The surface this binder covers is a largely hydrophobic patch, formed by two helices and the neighbouring N-terminal strand of a type II toxin-antitoxin system RelE family toxin from Nonomuraea glycinis. The binder is a helical miniprotein of 71 residues.

Target sequence: MTLRTIIWEPPTHEIATQMPERVRRLLLTLVADLATGPIPPKDALSDAHIPEAYEIHTSQLTVKFTIYDDEVRVLVLRSNS

Starting binder: SKLSKFEIDFLFPFFDDEEKKNAEKFMEKAKKFAGMSREEYNKELDKLFEDFIKEGYSPFIVFVYSALKNA

Computed backbone of the complex, before any changes:
């Protein structure tokens, strides 16, 4: 099992507290999976705008993050409506 | 080695009642590591987290683990 610490770049934690509760729980589930699971494939999530960053789009949220063996860092959050 | 106000206010509203109880249990057990070096404390937190996952607790406990490790 891989264990990573989770770092919330400001102001992502404030943005997360403003999300509807359902969207926030989806976000927490996603981040928990990133903190305990495999590093995602580079070609699936890579975004050239932020070097070595991944980006996940769903119908409800967008998350940009970096992920290493010991850390996942949430860089940008946006609630999609 | 305690959670910040943000982590409590951010995390606990999204935990169901069982997840909150389990988070409190994790924090209570982690208090037994007080006084250890940072290196030993982190090693014990890793073991505690693995024990919780083996018992079938929600992976949301990883947020509590991370907050204590970053403190």

Every complex here is a computed model, and every binding outcome is a prediction drawn from it, not a measurement.

## F15->A

Binder F15, in a loop, only grazes target R25. Is the F15->A mutant a weaker or stronger partner? Much weaker, the prediction says. No reliable bound arrangement emerges. So slight a contact hardly explains this, though the ring may support the binder's own fold.

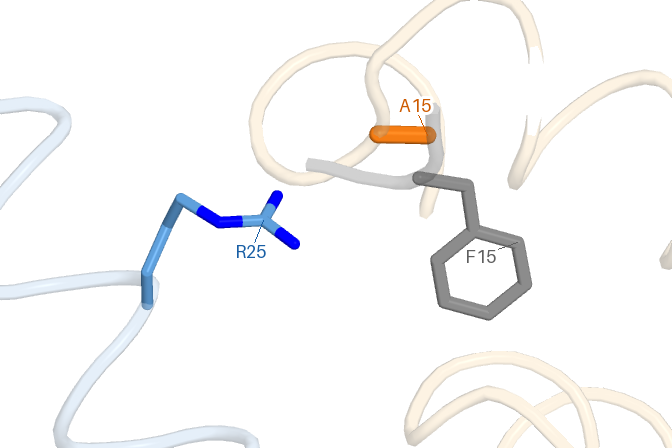
F15->A near target R25, with the old side chain gray, the new one orange and target residues blue. Only one of the repeated predictions is pictured each time, with dashes for its possible hydrogen bonds; a bond that most other predictions lack is treated as absent in the text.

## D16->F

Next along the binder's loop, D16 also brushes target R25. Does D16->F help or harm binding? It harms predicted binding badly, and the binder's placement becomes uncertain. Perhaps the aspartate shapes the loop or complements the arginine's charge in a way phenylalanine cannot.

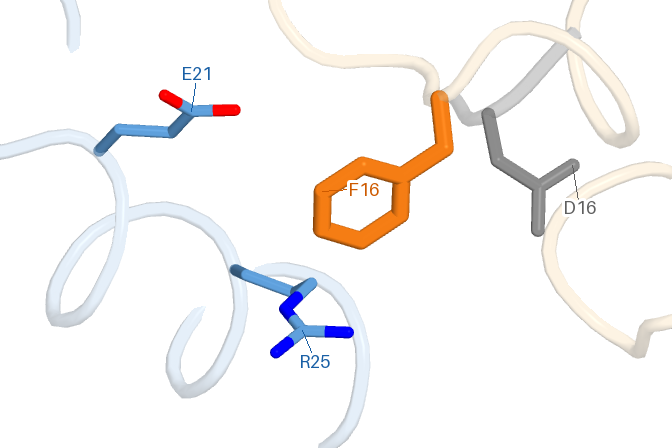
D16->F beside target E21 and R25.

## F49->V

F49, in binder helix 3, rests against target M1 and L3. How would binding shift with F49->V? It is predicted to strengthen. Valine keeps only L3, while binder F60 gains target A32, and binder V62 and K69 lose their packing on target T36 and T5. A smaller side chain may let the helices settle differently. This becomes the best design so far.

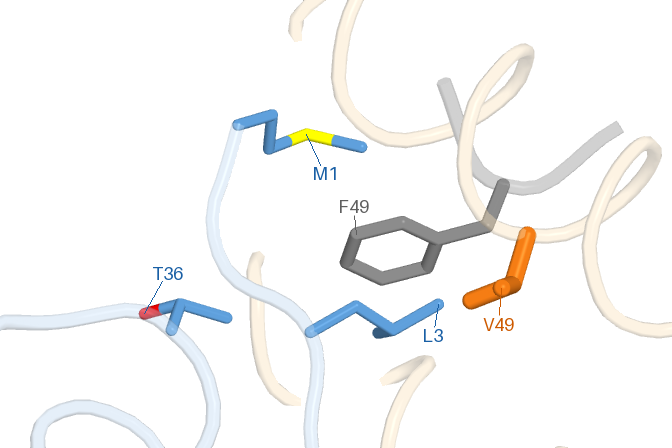
F49->V with target M1, L3 and T36.

## S66->D

S66, in binder helix 4, lies against target T5 and I6 and hydrogen-bonds to the I6 backbone. Suppose we introduce S66->D: what happens? Computed binding falls sharply, leaving no convincing complex. Aspartate probably buries a charge against the strand, and it lacks serine's hydrogen-bond donor.

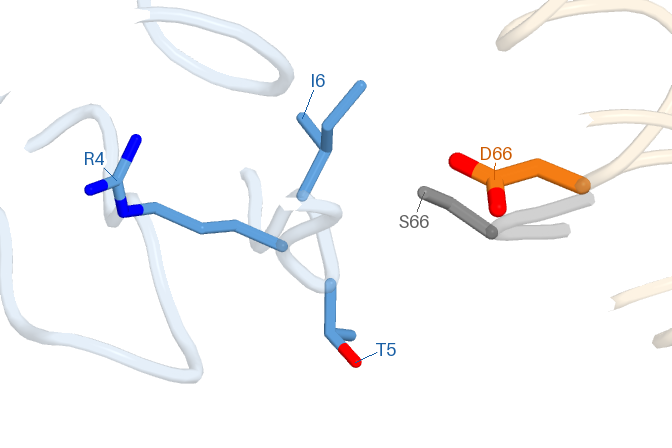
S66->D beside target R4, T5 and I6.

## F6->K

F6, in binder helix 1, contacts target W8 and H13. Does F6->K make a weaker or stronger partner? Stronger, by prediction. Lysine makes no lasting target contact, but binder E7 now hydrogen-bonds to H13, and binder F10 packs against it. Binder F14 also gains target L28 as binder L11 loses it. Removing the ring may let its neighbours engage, and the substitution is kept alongside V49.

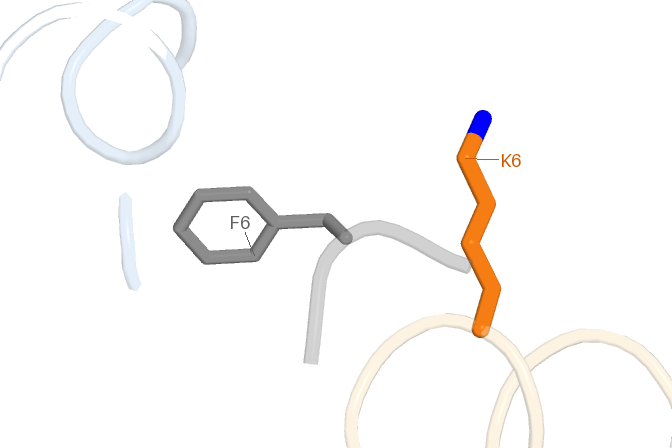
F6->K, with the old binder overlaid on the new pose and no target residue near enough to draw.

## F60->Q

Binder F60, in helix 4, spreads across target R25, L28 and T29. Is F60->Q a help or a harm? A harm to modelled binding. Glutamine only skims target L28, T29 and A32, suggesting that a flexible polar chain is a poor substitute for a broad nonpolar face.

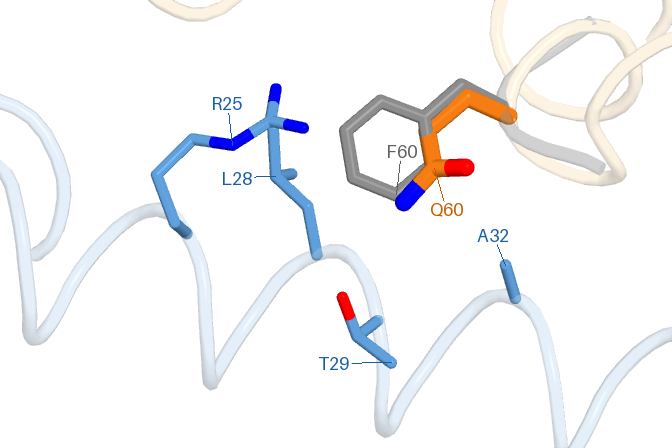
F60->Q against target R25, L28, T29 and A32.

## F60->A

What would F60->A do, cutting that same ring on target R25, L28 and T29 back to a methyl group? Binding is expected to weaken. Alanine holds no consistent contact, presumably because it cannot reach the target helix.

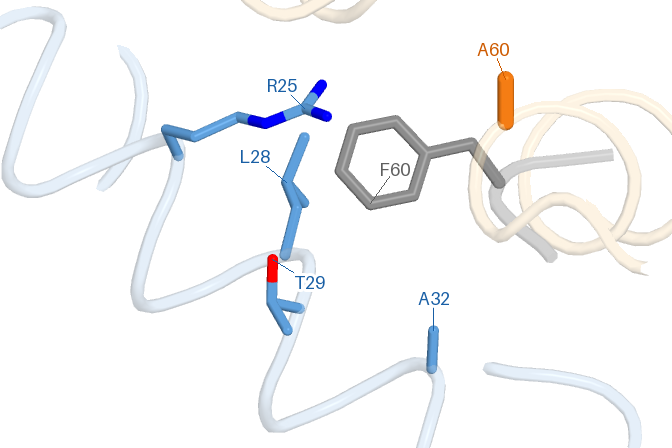
F60->A facing target R25, L28, T29 and A32.

## F60->V

Now let F60->V put a branched hydrophobic group where the ring meets those three residues. What happens to binding? It decreases in the model. Valine just brushes target A32. Together, the three replacements suggest that this position needs reach and breadth as well as hydrophobicity.

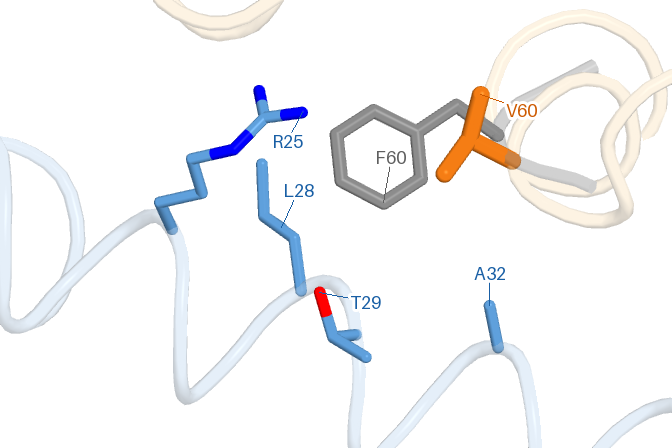
F60->V with target R25, L28, T29 and A32.

## V62->G

V62, in binder helix 4, bridges I6 on the target's strand and A32 on its helix. Is the V62->G mutant weaker or stronger? Its predicted binding is far weaker. Glycine retains only a faint touch on I6. It probably leaves a cavity, and its flexibility may also loosen the binder's helix.

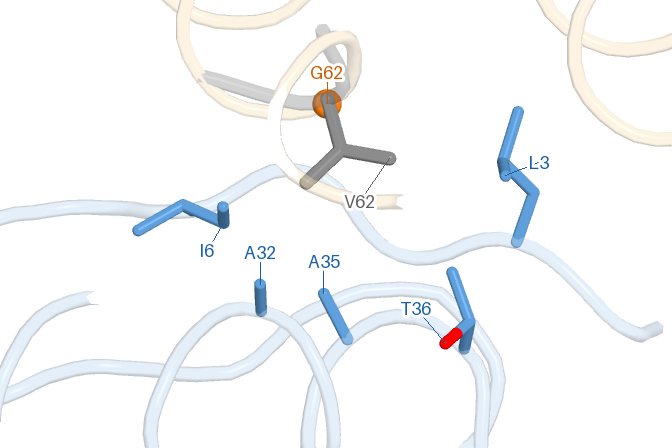
V62->G among target L3, I6, A32, A35 and T36.

## F15->L

In the best design so far, the binder's loop residue F15 leans on target L28. Does F15->L help or harm? Neither, really, as computed. Leucine grazes target R25, and binder K6 picks up target H13. Given the alanine result, hydrophobic bulk may matter more here than aromaticity. F15 stays.

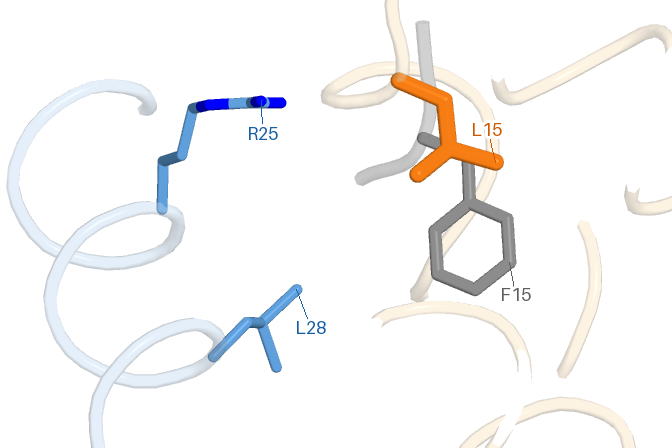
F15->L near target R25 and L28.

## Y65->K

Y65, in binder helix 4, covers target L3 and T5. How would binding respond to Y65->K? The prediction is that it weakens. Lysine hydrogen-bonds to the backbone of target R4, and binder D46 gains L3, but these apparently do not repay the loss of the ring's packing.

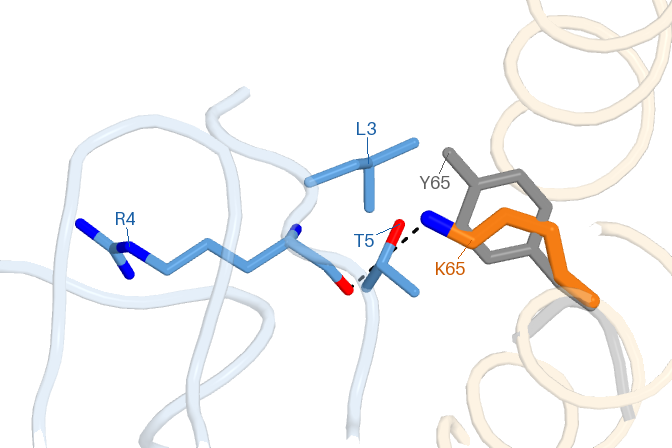
Y65->K along target L3, R4 and T5.

## F10->L

Binder F10, in helix 1, nestles among target W8, H13 and A16. If we make F10->L, what follows? Predicted binding decreases. Leucine touches only H13, and binder E7 loses its hydrogen bond to that histidine. The ring seems to span this site and help position its neighbour.

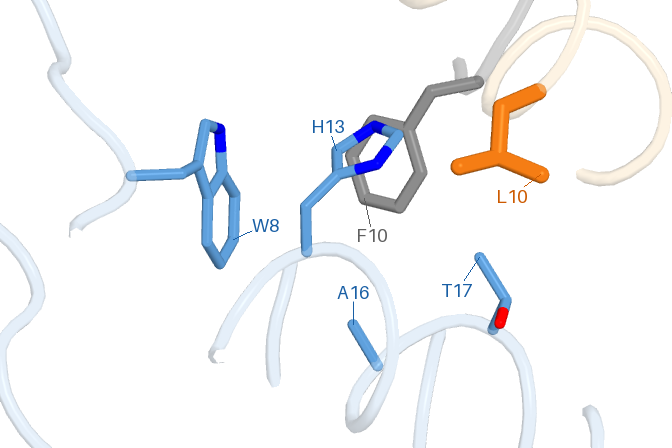
F10->L among target W8, H13, A16 and T17.

## K69->R

K69, near the end of binder helix 4, scarcely reaches target T5. Is K69->R a weaker or stronger partner? Stronger, according to the model. Arginine packs against T5. Since the charge is unchanged, the gain plausibly comes from its longer reach and flat guanidinium group. R69 joins V49 and K6 in the best design so far.

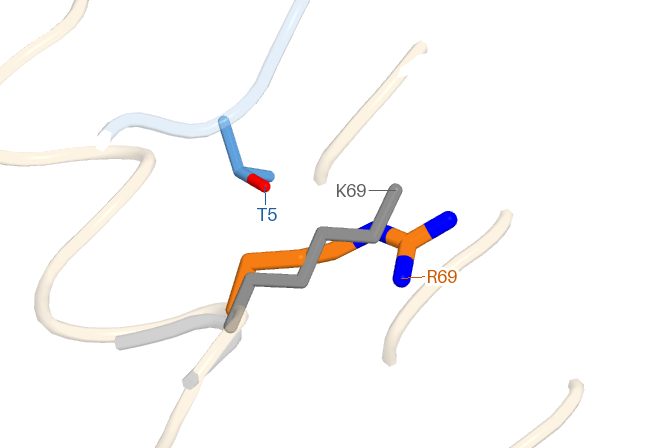
K69->R beside target T5.

## E50->L

E50, in binder helix 3, lies against target M1. Does E50->L help binding or hurt it? It is predicted to hurt. Leucine keeps M1 and adds target L3, so the contacts do not explain the result. The glutamate's charge may simply suit this position better.

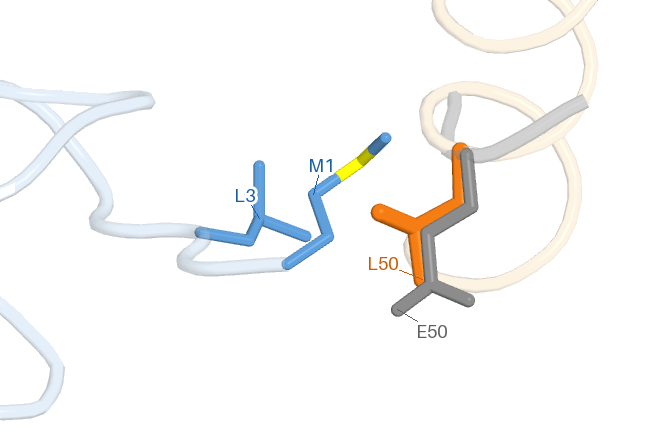
E50->L near target M1 and L3.

## Y65->R

Return to binder Y65, lying over target L3 and T5. Which way would Y65->R move binding? Toward a weaker modelled complex. Arginine keeps L3 and hydrogen-bonds to the target R4 backbone, while binder R69 trades its packing on T5 for a hydrogen bond. As with lysine, new polar bonds seem not to replace an aromatic ring over the strand.

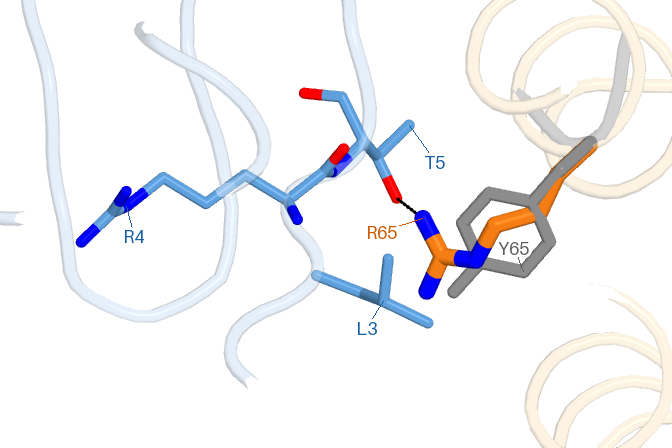
Y65->R along target L3, R4 and T5.

## F63->I

F63, in binder helix 4, fills a pocket of target I6, W8, L28, V31 and A32. Say we introduce F63->I: what becomes of binding? It drops steeply in the prediction. Isoleucine reaches only L28 and A32. Other contacts rearrange: binder F10 gains target T17 and R24, for example, while binder E7 loses its bond to target H13. The full ring is probably needed to reach both the strand and helix sides of the pocket.

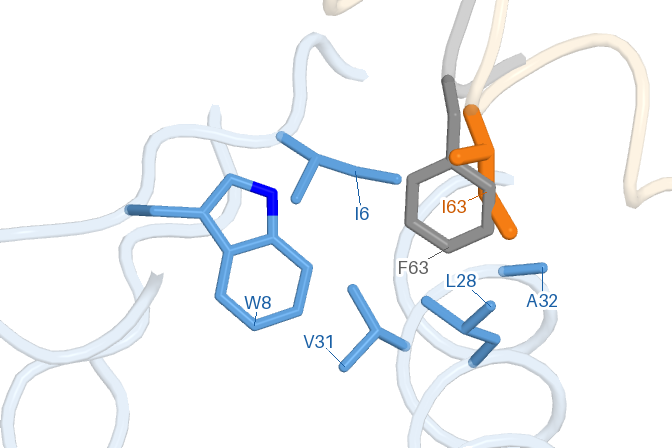
F63->I among target I6, W8, L28, V31 and A32.

## S66->F

Binder S66 still sits against target T5 and I6, bonded to the I6 backbone. Does S66->F give a weaker or stronger partner? A far weaker one is predicted, and no trustworthy docked position remains. With aspartate and phenylalanine both failing, the site likely needs a small side chain that can donate a hydrogen bond.

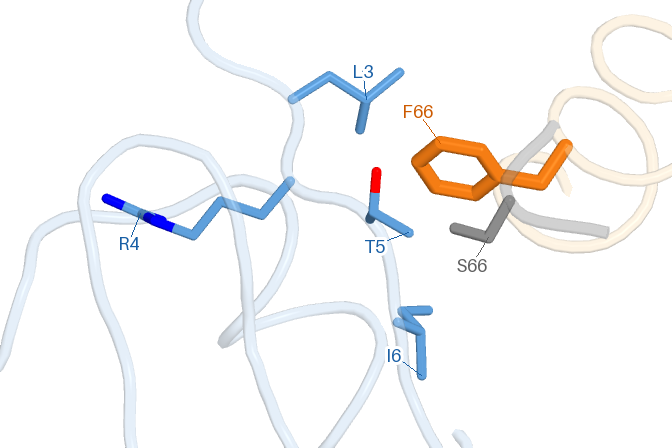
S66->F beside target L3, R4, T5 and I6.

## E7->S

E7, in binder helix 1, hydrogen-bonds to target W8 and H13. Will E7->S help or harm? It harms computed binding. Serine has no persistent target contact. Although polar, it is probably too short to reach the nitrogens of the two rings.

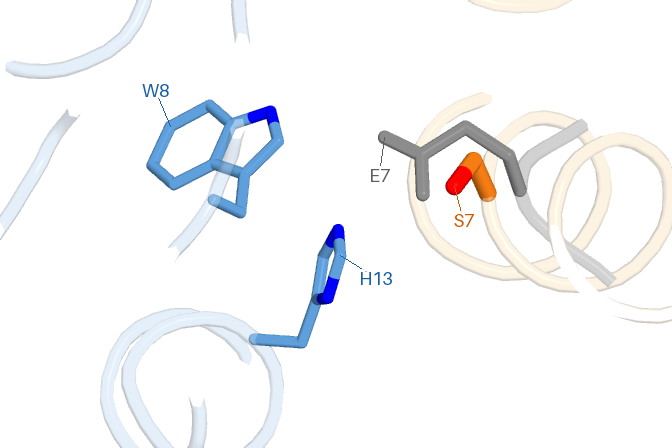
E7->S facing target W8 and H13.

## What the target wants

The best design overall is F6->K + F49->V + K69->R, predicted to bind far better than the start, with a confidently modelled interface.

Final binder: SKLSKKEIDFLFPFFDDEEKKNAEKFMEKAKKFAGMSREEYNKELDKLVEDFIKEGYSPFIVFVYSALRNA

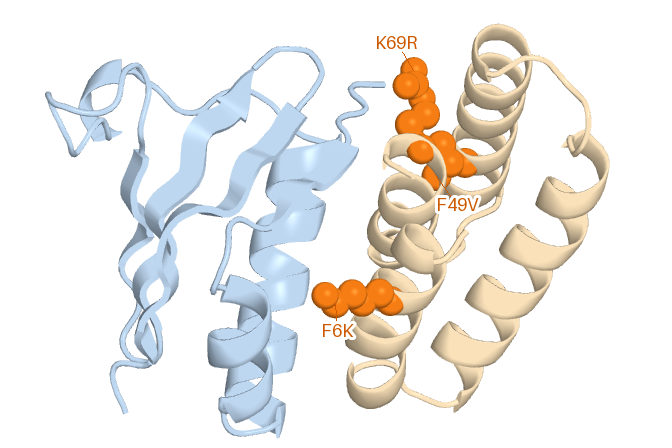
The final complex, with the target pale blue, the binder pale orange and the side chains from F6->K + F49->V + K69->R as orange spheres.

The predictions favor a hydrophobic core on binder helix 4: F63 in the pocket between strand and helix, V62 beside it, and F60 across target R25, L28 and T29. Along the target's strand, they favor an aromatic ring at binder position 65, a small hydroxyl at 66 and arginine at 69. Binder S66 and N70 both hydrogen-bond to the backbone of target I6.

On binder helix 1, they favor the ring of F10 and the long carboxylate side chain of E7 against target W8 and H13. Binder F14 adds packing, and binder E19 forms a salt bridge with target R25, though neither is varied here. The binder's loop does best with a bulky hydrophobic residue at 15 and with aspartate rather than phenylalanine at 16.

The models argue against shrinking the core side chains, putting bulk or charge at binder position 66, or trading the ring at 65 for a positive charge. They also discourage adding hydrophobic surface indiscriminately at the edges, where lysine beats phenylalanine at binder position 6, valine beats it at 49, and glutamate beats leucine at 50.